# Reworking a helical minibinder against a Bacteroidota lipocalin-like domain

The target is a lipocalin-like domain-containing protein from Bacteroidota.

Target sequence: MTDSIKERLIGTWRLVSWKYRDAEGNEVDYFGKNAEGILMYDAYGNMNAQLMRANRTAFVSNDINGGTPQETKVAFDSYIAYFGKYEEVRPSEIVHKVRGSLFPNWFENNQLRYATLSENQLMLSTPPVPVDGVEIVFHITWRRVTD

Starting binder sequence: QKKKKLTDEEREELLELIEALLDDDAFSDEDDLEERIEAHAEAAKLLRRMSPSEVLDFFKKHSFDRSAIEYFGSDLQAGFGGDRRAYNDLKNSF

This is the structural model for those sequences.
């Protein structure tokens, strides 16, 4: 019987990799090999996740509202951010109950994650999800922040 | 066009999949993540063919609760065409 992992989830985690397998079975880095991210779970049932491509291009304007449509599209496409509640509904199976998200379609969306946890590494795997017309399984590996 | 209704055999298959996914012992090998994901994919295919009322009746008939609804939350909302209100109404019926 697998024991609950909720207490061990609590903390701050840094992104190690975000991978999927393409149709030919090759592993692909979704936001590239140097993607960055932070995941937080707290004792009150809150979670926050942010993931981004490395080396995102600054807008030409320094005005916070000054991005062109193309610049804002590229910025939007290179960042995932959401927060909400979480619940371990079965041992090592976590539901993210999204409250707010950069991608607005995730408002109030419940997202299952299969967790594979070692002492300092957490892999969160998704069920198959549609991306570009095909079903993809994501494996997102995090390492615990200790300092 | 309307989604094809599940056959009795398909409904029995769906029940077996959901029961296995929610049973701690159904996937006895701790390294069977891929098998869990495959079972989830099959359940999701069947669930996406059901209307909100069909899902409600099915889950009530088999005594599944809100946590089971939330387990399949993204799949159910997708099957309802992204209708967040329909999904929330279903969830709040439990």
């Amino acid at each position: 019987m697998t024991d609950s992992i909720k207490e061990r989830l609590i903390g701050t985690w840094r992104l190690v990799s975000w991978k999927y397998r393409d149709a030919e079975g090759n592993e692909v880095d979704y936001f590239g090999k140097n993607a960055e991210g932070i995941l937080m779970y707290d004792a009150y049932g809150n979670m926050n996740a942010q993931l981004m491509r490395a080396n995102r291009t600054a807008f030409v304007s320094n005005d916070i509202n000054g991005g062109t449509p193309q610049e804002t599209k590229v910025a939007f496409d290179s960042y995932i951010a959401y927060f909400g509640k979480y619940e371990e509904v079965r041992p090592s199976e976590i539901v993210h109950k999204v409250r707010g998200s950069l991608f607005p379609n995730w408002f109030e969306n419940n997202q299952l994650r299969y967790a594979t946890l070692s002492e300092n590494q957490l892999m969160l795997s998704t069920p198959p999800v549609p991306v570009d017309g095909v079903e993809i399984v994501f494996h997102i590996t995090w390492r615990r922040v200790t300092d | 066009q309307k989604k094809k209704k599940l056959t009795d055999e398909e409904r029995e298959e769906l029940l077996e999949l959901i029961e296995a996914l929610l049973d701690d012992d159904a996937f006895s090998d701790e390294d069977d993540l891929e098998e869990r994901i495959e079972a989830h994919a099959e359940a999701a295919k069947l669930l996406r063919r059901m209307s909100p009322s069909e899902v409600l009746d099915f889950f009530k008939k088999h005594s599944f609760d809100r946590s089971a609804i939330e387990y399949f939350g993204s799949d159910l909302q997708a099957g309802f065409g992204g209708d967040r209100r329909a999904y929330n109404d279903l969830k709040n019926s439990f």

The structures and effects described here were all computed, each effect reflecting how a structure prediction model rated the interface, and no experiment has confirmed any of them.

## Around R90 and E93

The first variant carried L22N/Y71K. In the starting design, binder L22, in helix 1, hydrogen-bonded through its backbone to target R90. Binder Y71, in helix 4, packed on target R90, E93 and L112 and hydrogen-bonded to E93. For binding to the target, L22N/Y71K was predicted to be beneficial, and the variant became the parent. N22 kept the backbone bond, while K71 formed a salt bridge with E93 and packed on V89 and L112, despite lying near the like-charged R90. The new charge pairing with E93 may have helped, but the two mutations were not separated.

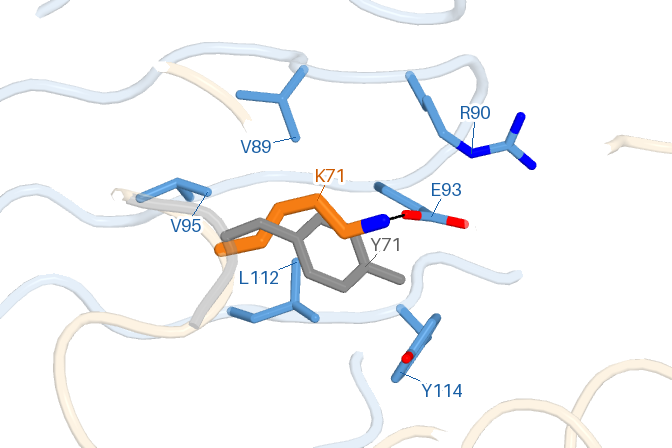
Close-up of Y71K near target residues R90, E93 and L112, with the old side chain in gray, the new one in orange and the target's residues in blue. Each close-up shows one of several predicted models, with close polar atoms joined by dashes; the text counts only contacts that most of the models share.

## The Y114 and V137 patch

Next came I37H/R84L. Binder I37, in helix 2, packed on target Y114 and V137. Binder R84, in helix 5, packed on F107 and used its side chain to hydrogen-bond to the backbone of P104 and F107. Carrying I37H/R84L, the binder was predicted to bind far worse than the parent, which stayed in place. The model no longer settled on a binding pose, so there were no new contacts to read. A more polar side chain at 37 and the loss of charge at 84 are both plausible causes.

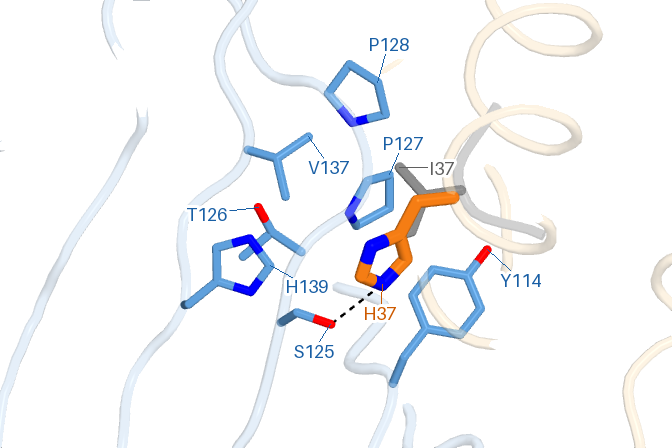
Close-up of I37H near target residues Y114, P128 and V137.

R36A/Y87P followed. Binder R36, in helix 2, packed on Y114 and sat near the like-charged R90, while Y87, in helix 5, hydrogen-bonded to N110. Adding R36A/Y87P to the binder was predicted to make binding much weaker, and the parent was kept. Again no reliable complex emerged. Alanine is too short to replace arginine's packing, and proline tends to disrupt helices, but the pair cannot be untangled.

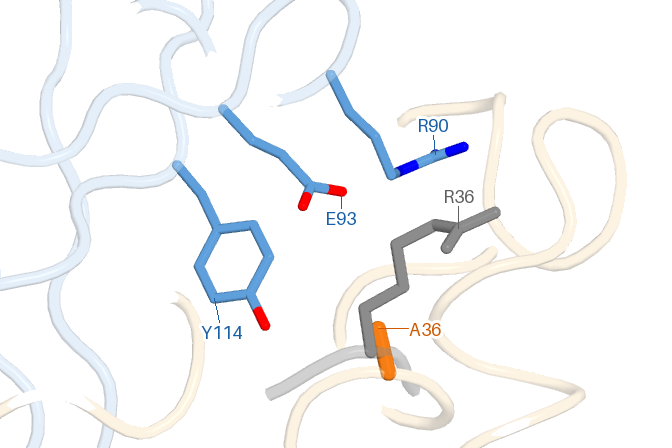
Close-up of R36A, laid onto the earlier design's pose, near target residues R90, E93 and Y114.

I37Y/S74T returned to the I37 position and added one in helix 4. There, binder S74 hydrogen-bonded to N109 and, through both its side chain and its backbone, to the backbone of N110. I37Y/S74T was predicted to be strongly detrimental to binding the target relative to the parent, which remained unchanged. The model lost its confident placement once more. Tyrosine is much bulkier than isoleucine and may not have fitted, though S74T could have contributed.

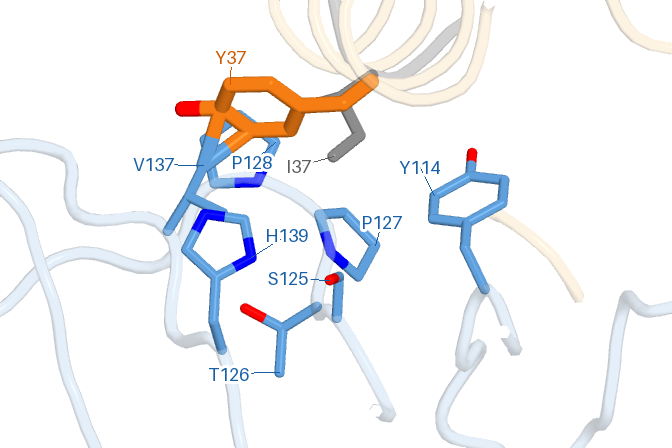
Close-up of I37Y near target residues Y114, P128 and V137.

## Between R90 and Y114

D24H/K71I changed two charged binder residues. D24, in a loop, formed a salt bridge with R90; K71 held its salt bridge with E93 and packed on V89 and L112. For binding to the target, D24H/K71I was predicted to be inconsequential, and the parent was retained. H24 packed on P91, and I71 packed on R90 and L112. Meanwhile N22 gained a hydrogen bond to R90, and I37 touched P128. These new contacts may have offset the lost charge pairs.

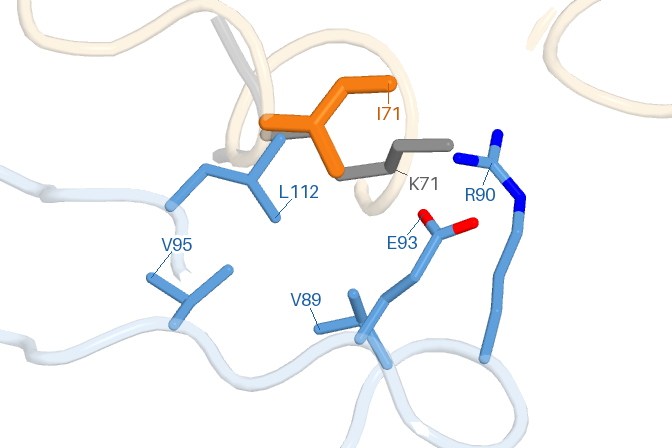
Close-up of K71I near target residues V89, R90, E93 and L112.

I37A then tested position 37 alone, with I37 still packing on Y114 and V137 in the parent. Carrying I37A, the binder was predicted to bind far worse than the parent, so the mutation was not carried forward. No dependable pose survived. Alanine keeps the greasy character but gives up much of the size, which suggests that this patch needs bulk as well as hydrophobicity.

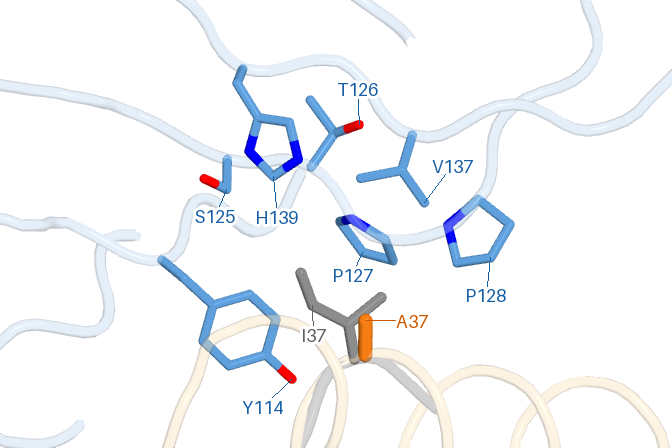
Close-up of I37A, laid onto the earlier design's pose, near target residues Y114, P128 and V137.

K71P replaced the lysine that paired with E93. Adding K71P to the binder was predicted to make binding weaker, and the parent stood. P71 still packed on L112, but the salt bridge was gone, as were the contact between S67 and V89 and the side-chain hydrogen bonds from S74 to N109 and the backbone of N110. Proline probably disturbed helix 4, costing neighbouring contacts as well as its own.

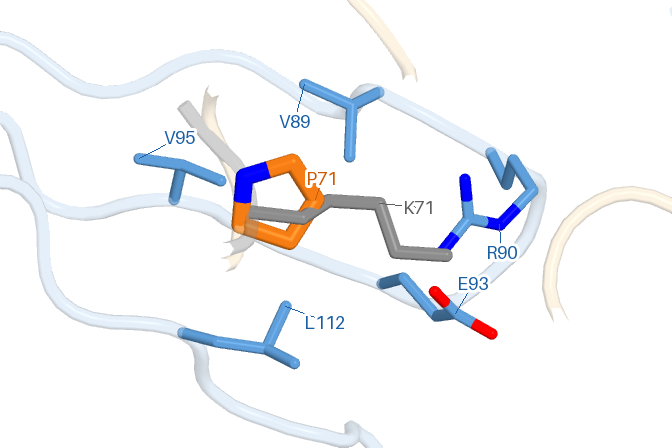
Close-up of K71P near target residues V89, R90, E93 and L112.

R36V/Q77R paired the R36 position with binder Q77, in helix 4, which hydrogen-bonded to N109; R36 packed on Y114. R36V/Q77R was predicted to be severely detrimental to binding the target relative to the parent, which was left as it was. The model gave no trustworthy complex. Valine lacks arginine's length and charge, and arginine is larger than glutamine, but the result does not say which change did the damage.

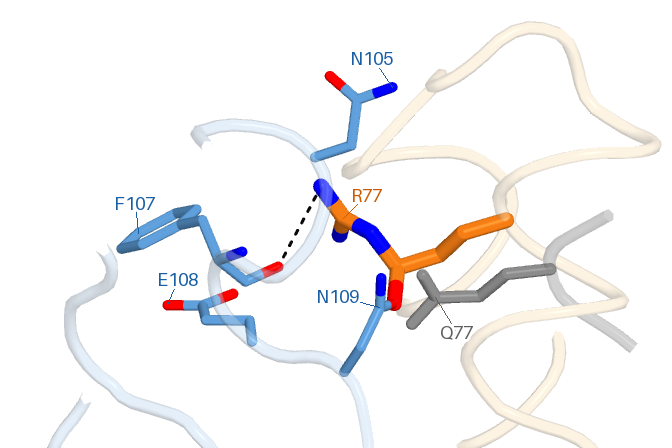
Close-up of Q77R near target residues N105, F107 and N109.

L33N altered a helix 2 leucine that packed on Y114 and S125. For binding to the target, L33N was predicted to be harmful, and the parent held. N33 still packed on Y114 but no longer on S125. A polar amide is probably a poorer partner than leucine for the aromatic Y114.

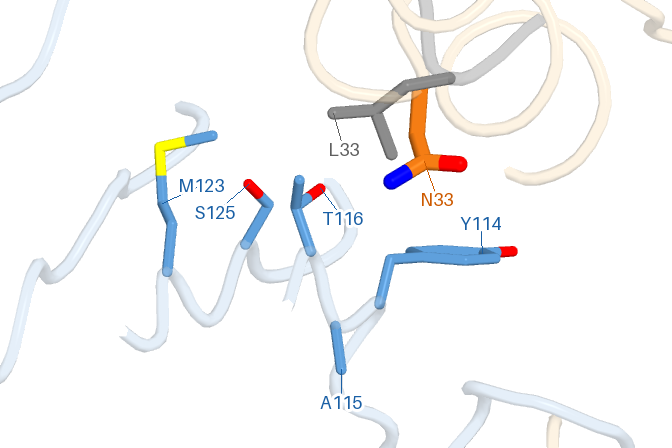
Close-up of L33N near target residues Y114 and S125.

## F107, N110 and P128

R84I tested position 84 alone, where the arginine packed on F107 and hydrogen-bonded to the backbone of P104 and F107. Carrying R84I, the binder was predicted to bind worse than the parent, which was kept. I84 packed on F107 and E108, but isoleucine cannot form side-chain hydrogen bonds, a likely reason for the loss.

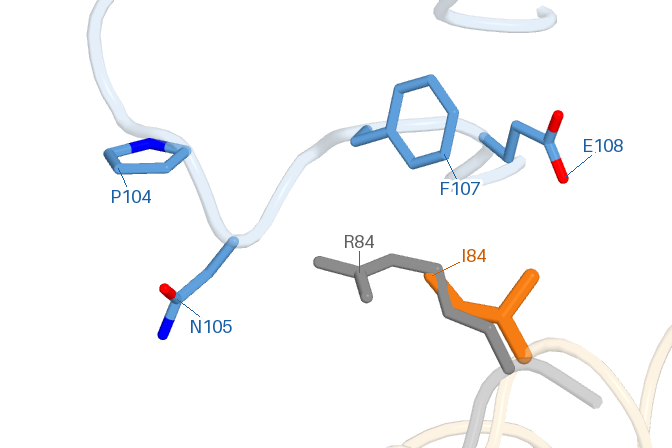
Close-up of R84I near target residues P104, F107 and E108.

K91E reversed the charge of a helix 5 residue that made only slight contact with N110. Adding K91E to the binder was predicted to make binding much tighter, and the variant became the new parent. E91 hydrogen-bonded to N110, a specific polar contact that may account for part of the gain.

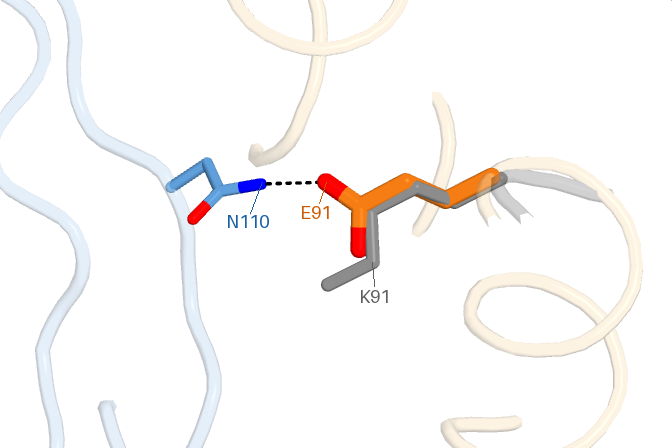
Close-up of K91E near target residue N110.

L21A/E91F came next. Binder L21, in helix 1, hydrogen-bonded through its backbone to R90, and E91 hydrogen-bonded to N110. L21A/E91F was predicted to be highly detrimental to binding the target relative to the parent, which did not change. The binding pose dissolved. Phenylalanine cannot replace the side-chain hydrogen bond to N110, but the listed contacts do not explain so large a loss, and either mutation could be responsible.

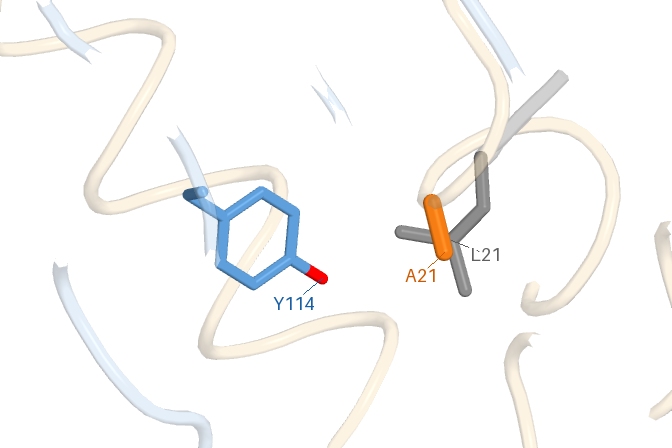
Close-up of L21A near target residue Y114.

A41G removed a small helix 2 side chain that packed on P128. For binding to the target, A41G was predicted to be beneficial, and it was carried into the new parent. G41 scarcely reached P128, so the contacts do not explain the improvement. Relief of slight crowding is possible, but unproven.

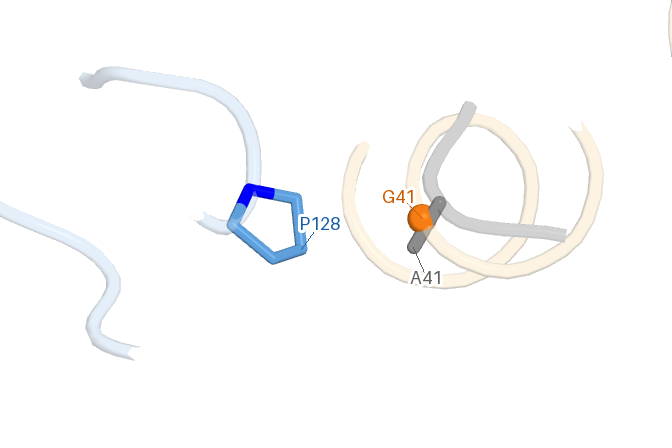
Close-up of A41G near target residue P128.

## From R90 to K97

D24P/K71E changed both charged partners near R90 and E93: D24 paired with R90, and K71 with E93. Carrying D24P/K71E, the binder was predicted to bind worse than the parent, which was retained. P24 made no lasting contact. E71 paired with R90 but lay near the like-charged E93, a probable source of repulsion. R36 now paired with E93, while H40 lost its hydrogen bond to Y114.

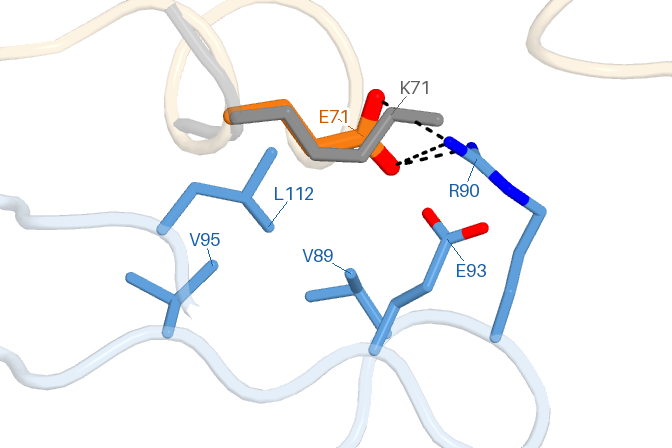
Close-up of K71E near target residues V89, R90, E93 and L112.

N22M/K71Y altered the two positions changed in the first variant. N22 hydrogen-bonded to R90 through its backbone, and K71 paired with E93. Adding N22M/K71Y to the binder was predicted to make binding weaker, and the parent remained. M22 kept its backbone bond. Y71 packed on R90 and L112 and hydrogen-bonded to Y114, while R36 paired with E93. With contacts both gained and lost, the reason is unclear.

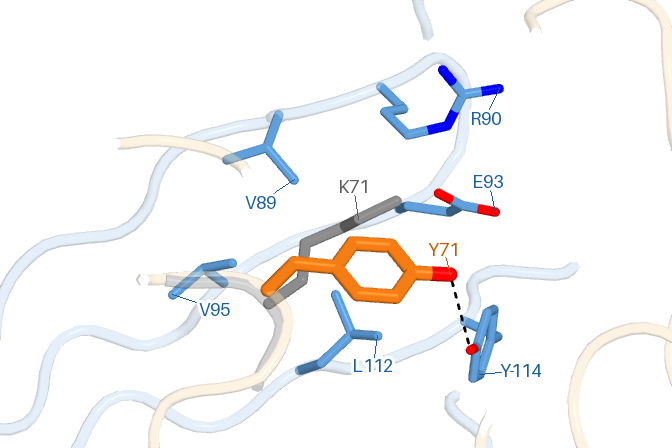
Close-up of K71Y near target residues R90, E93, L112 and Y114.

S67D/E70I altered two helix 4 residues. S67 packed on V89; E70 formed a salt bridge with K97 but sat near the like-charged E87. S67D/E70I was predicted to be beneficial for binding the target relative to the parent, and it was carried forward. I70 packed on V89 and V95, a natural match for a greasy side chain, and E91 took over the salt bridge with K97. D67 still packed on V89, though now near E87. The mutations were not tested apart.

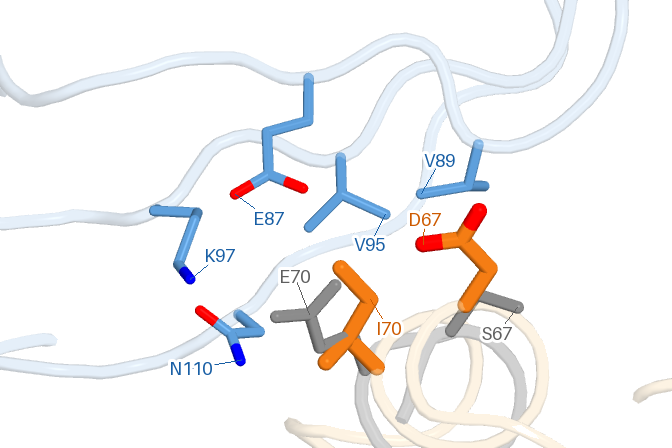
Close-up of S67D/E70I near target residues E87, V89, V95 and K97.

## N110, F107 and E135

Y87A/E91K removed the tyrosine that hydrogen-bonded to N110 and the glutamate that bonded to N110 and paired with K97. For binding to the target, Y87A/E91K was predicted to be very harmful, and the parent stayed. A87 made no stable contact, and K91 only grazed N110. Hydrogen bonds from L21 to R90 and from S74 to N109 also vanished. Lysine cannot pair with the like-charged K97, a likely part of the loss.

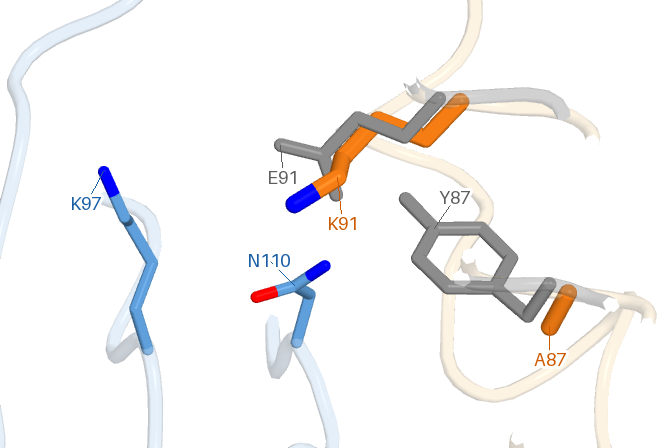
Close-up of Y87A/E91K near target residues K97 and N110.

R48K/R84Y changed R48, in helix 2, which formed a salt bridge with E135, and R84, which packed on F107 and hydrogen-bonded to its backbone. Carrying R48K/R84Y, the binder was predicted to bind about like the parent, so the parent was kept. K48 hardly met E135, and Y84 packed on F107 and E108. S74 lost its side-chain bonds to N109 and N110. Tyrosine's aromatic packing may have offset some of these losses.

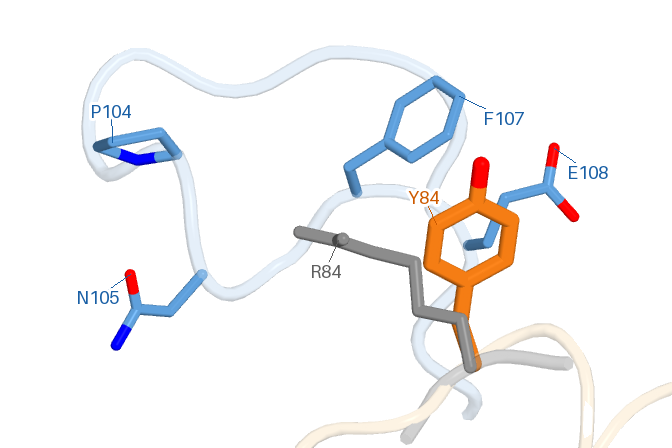
Close-up of R84Y near target residues P104, F107 and E108.

## The finished complex

The best design overall was the S67D/E70I variant, which also carried L22N, Y71K, K91E and A41G. It was predicted to bind far better than the starting design.

Final binder sequence: QKKKKLTDEEREELLELIEALNDDDAFSDEDDLEERIEAHGEAAKLLRRMSPSEVLDFFKKHSFDRDAIIKFGSDLQAGFGGDRRAYNDLENSF

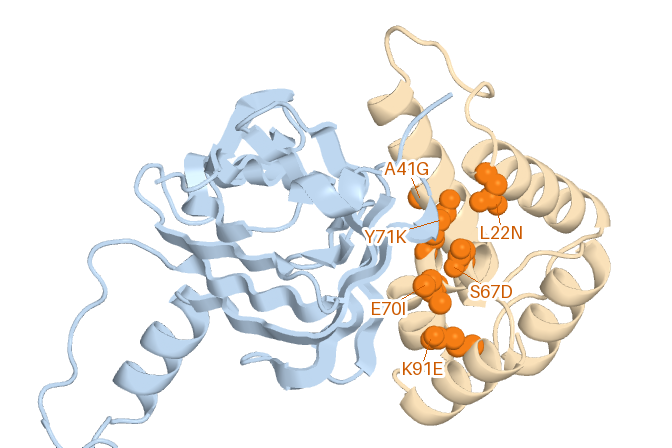
The whole final complex, with the target in pale blue, the binder in pale orange and the side chains that differ from the start as orange spheres.

## What this target wants from a binder

The predictions favor a mid-sized greasy side chain at binder position 37, against target Y114 and V137. Alanine alone was far worse, and histidine and tyrosine failed in paired variants. Leucine at 33 also suits Y114 better than asparagine does.

At 91, a glutamate that can reach N110 and K97 is favored; lysine was clearly poorer, and phenylalanine failed alongside L21A. At 71, lysine remains the best choice near E93. Proline alone was worse, glutamate and tyrosine were worse in pairs, and isoleucine was tolerated alongside D24H. Isoleucine at 70 suits V89 and V95, although it arrived with S67D.

At 84, arginine is favored over isoleucine beside F107, while tyrosine may be tolerated. Arginine at 36, serine at 74, glutamine at 77 and tyrosine at 87 are best kept, with less certainty, because they were only changed in pairs. Glycine at 41 is favored for reasons the contacts do not show. Above all, the predictions advise against shrinking or enlarging residue 37, placing proline within the contacting helices, and setting a positive charge at 91 beside K97.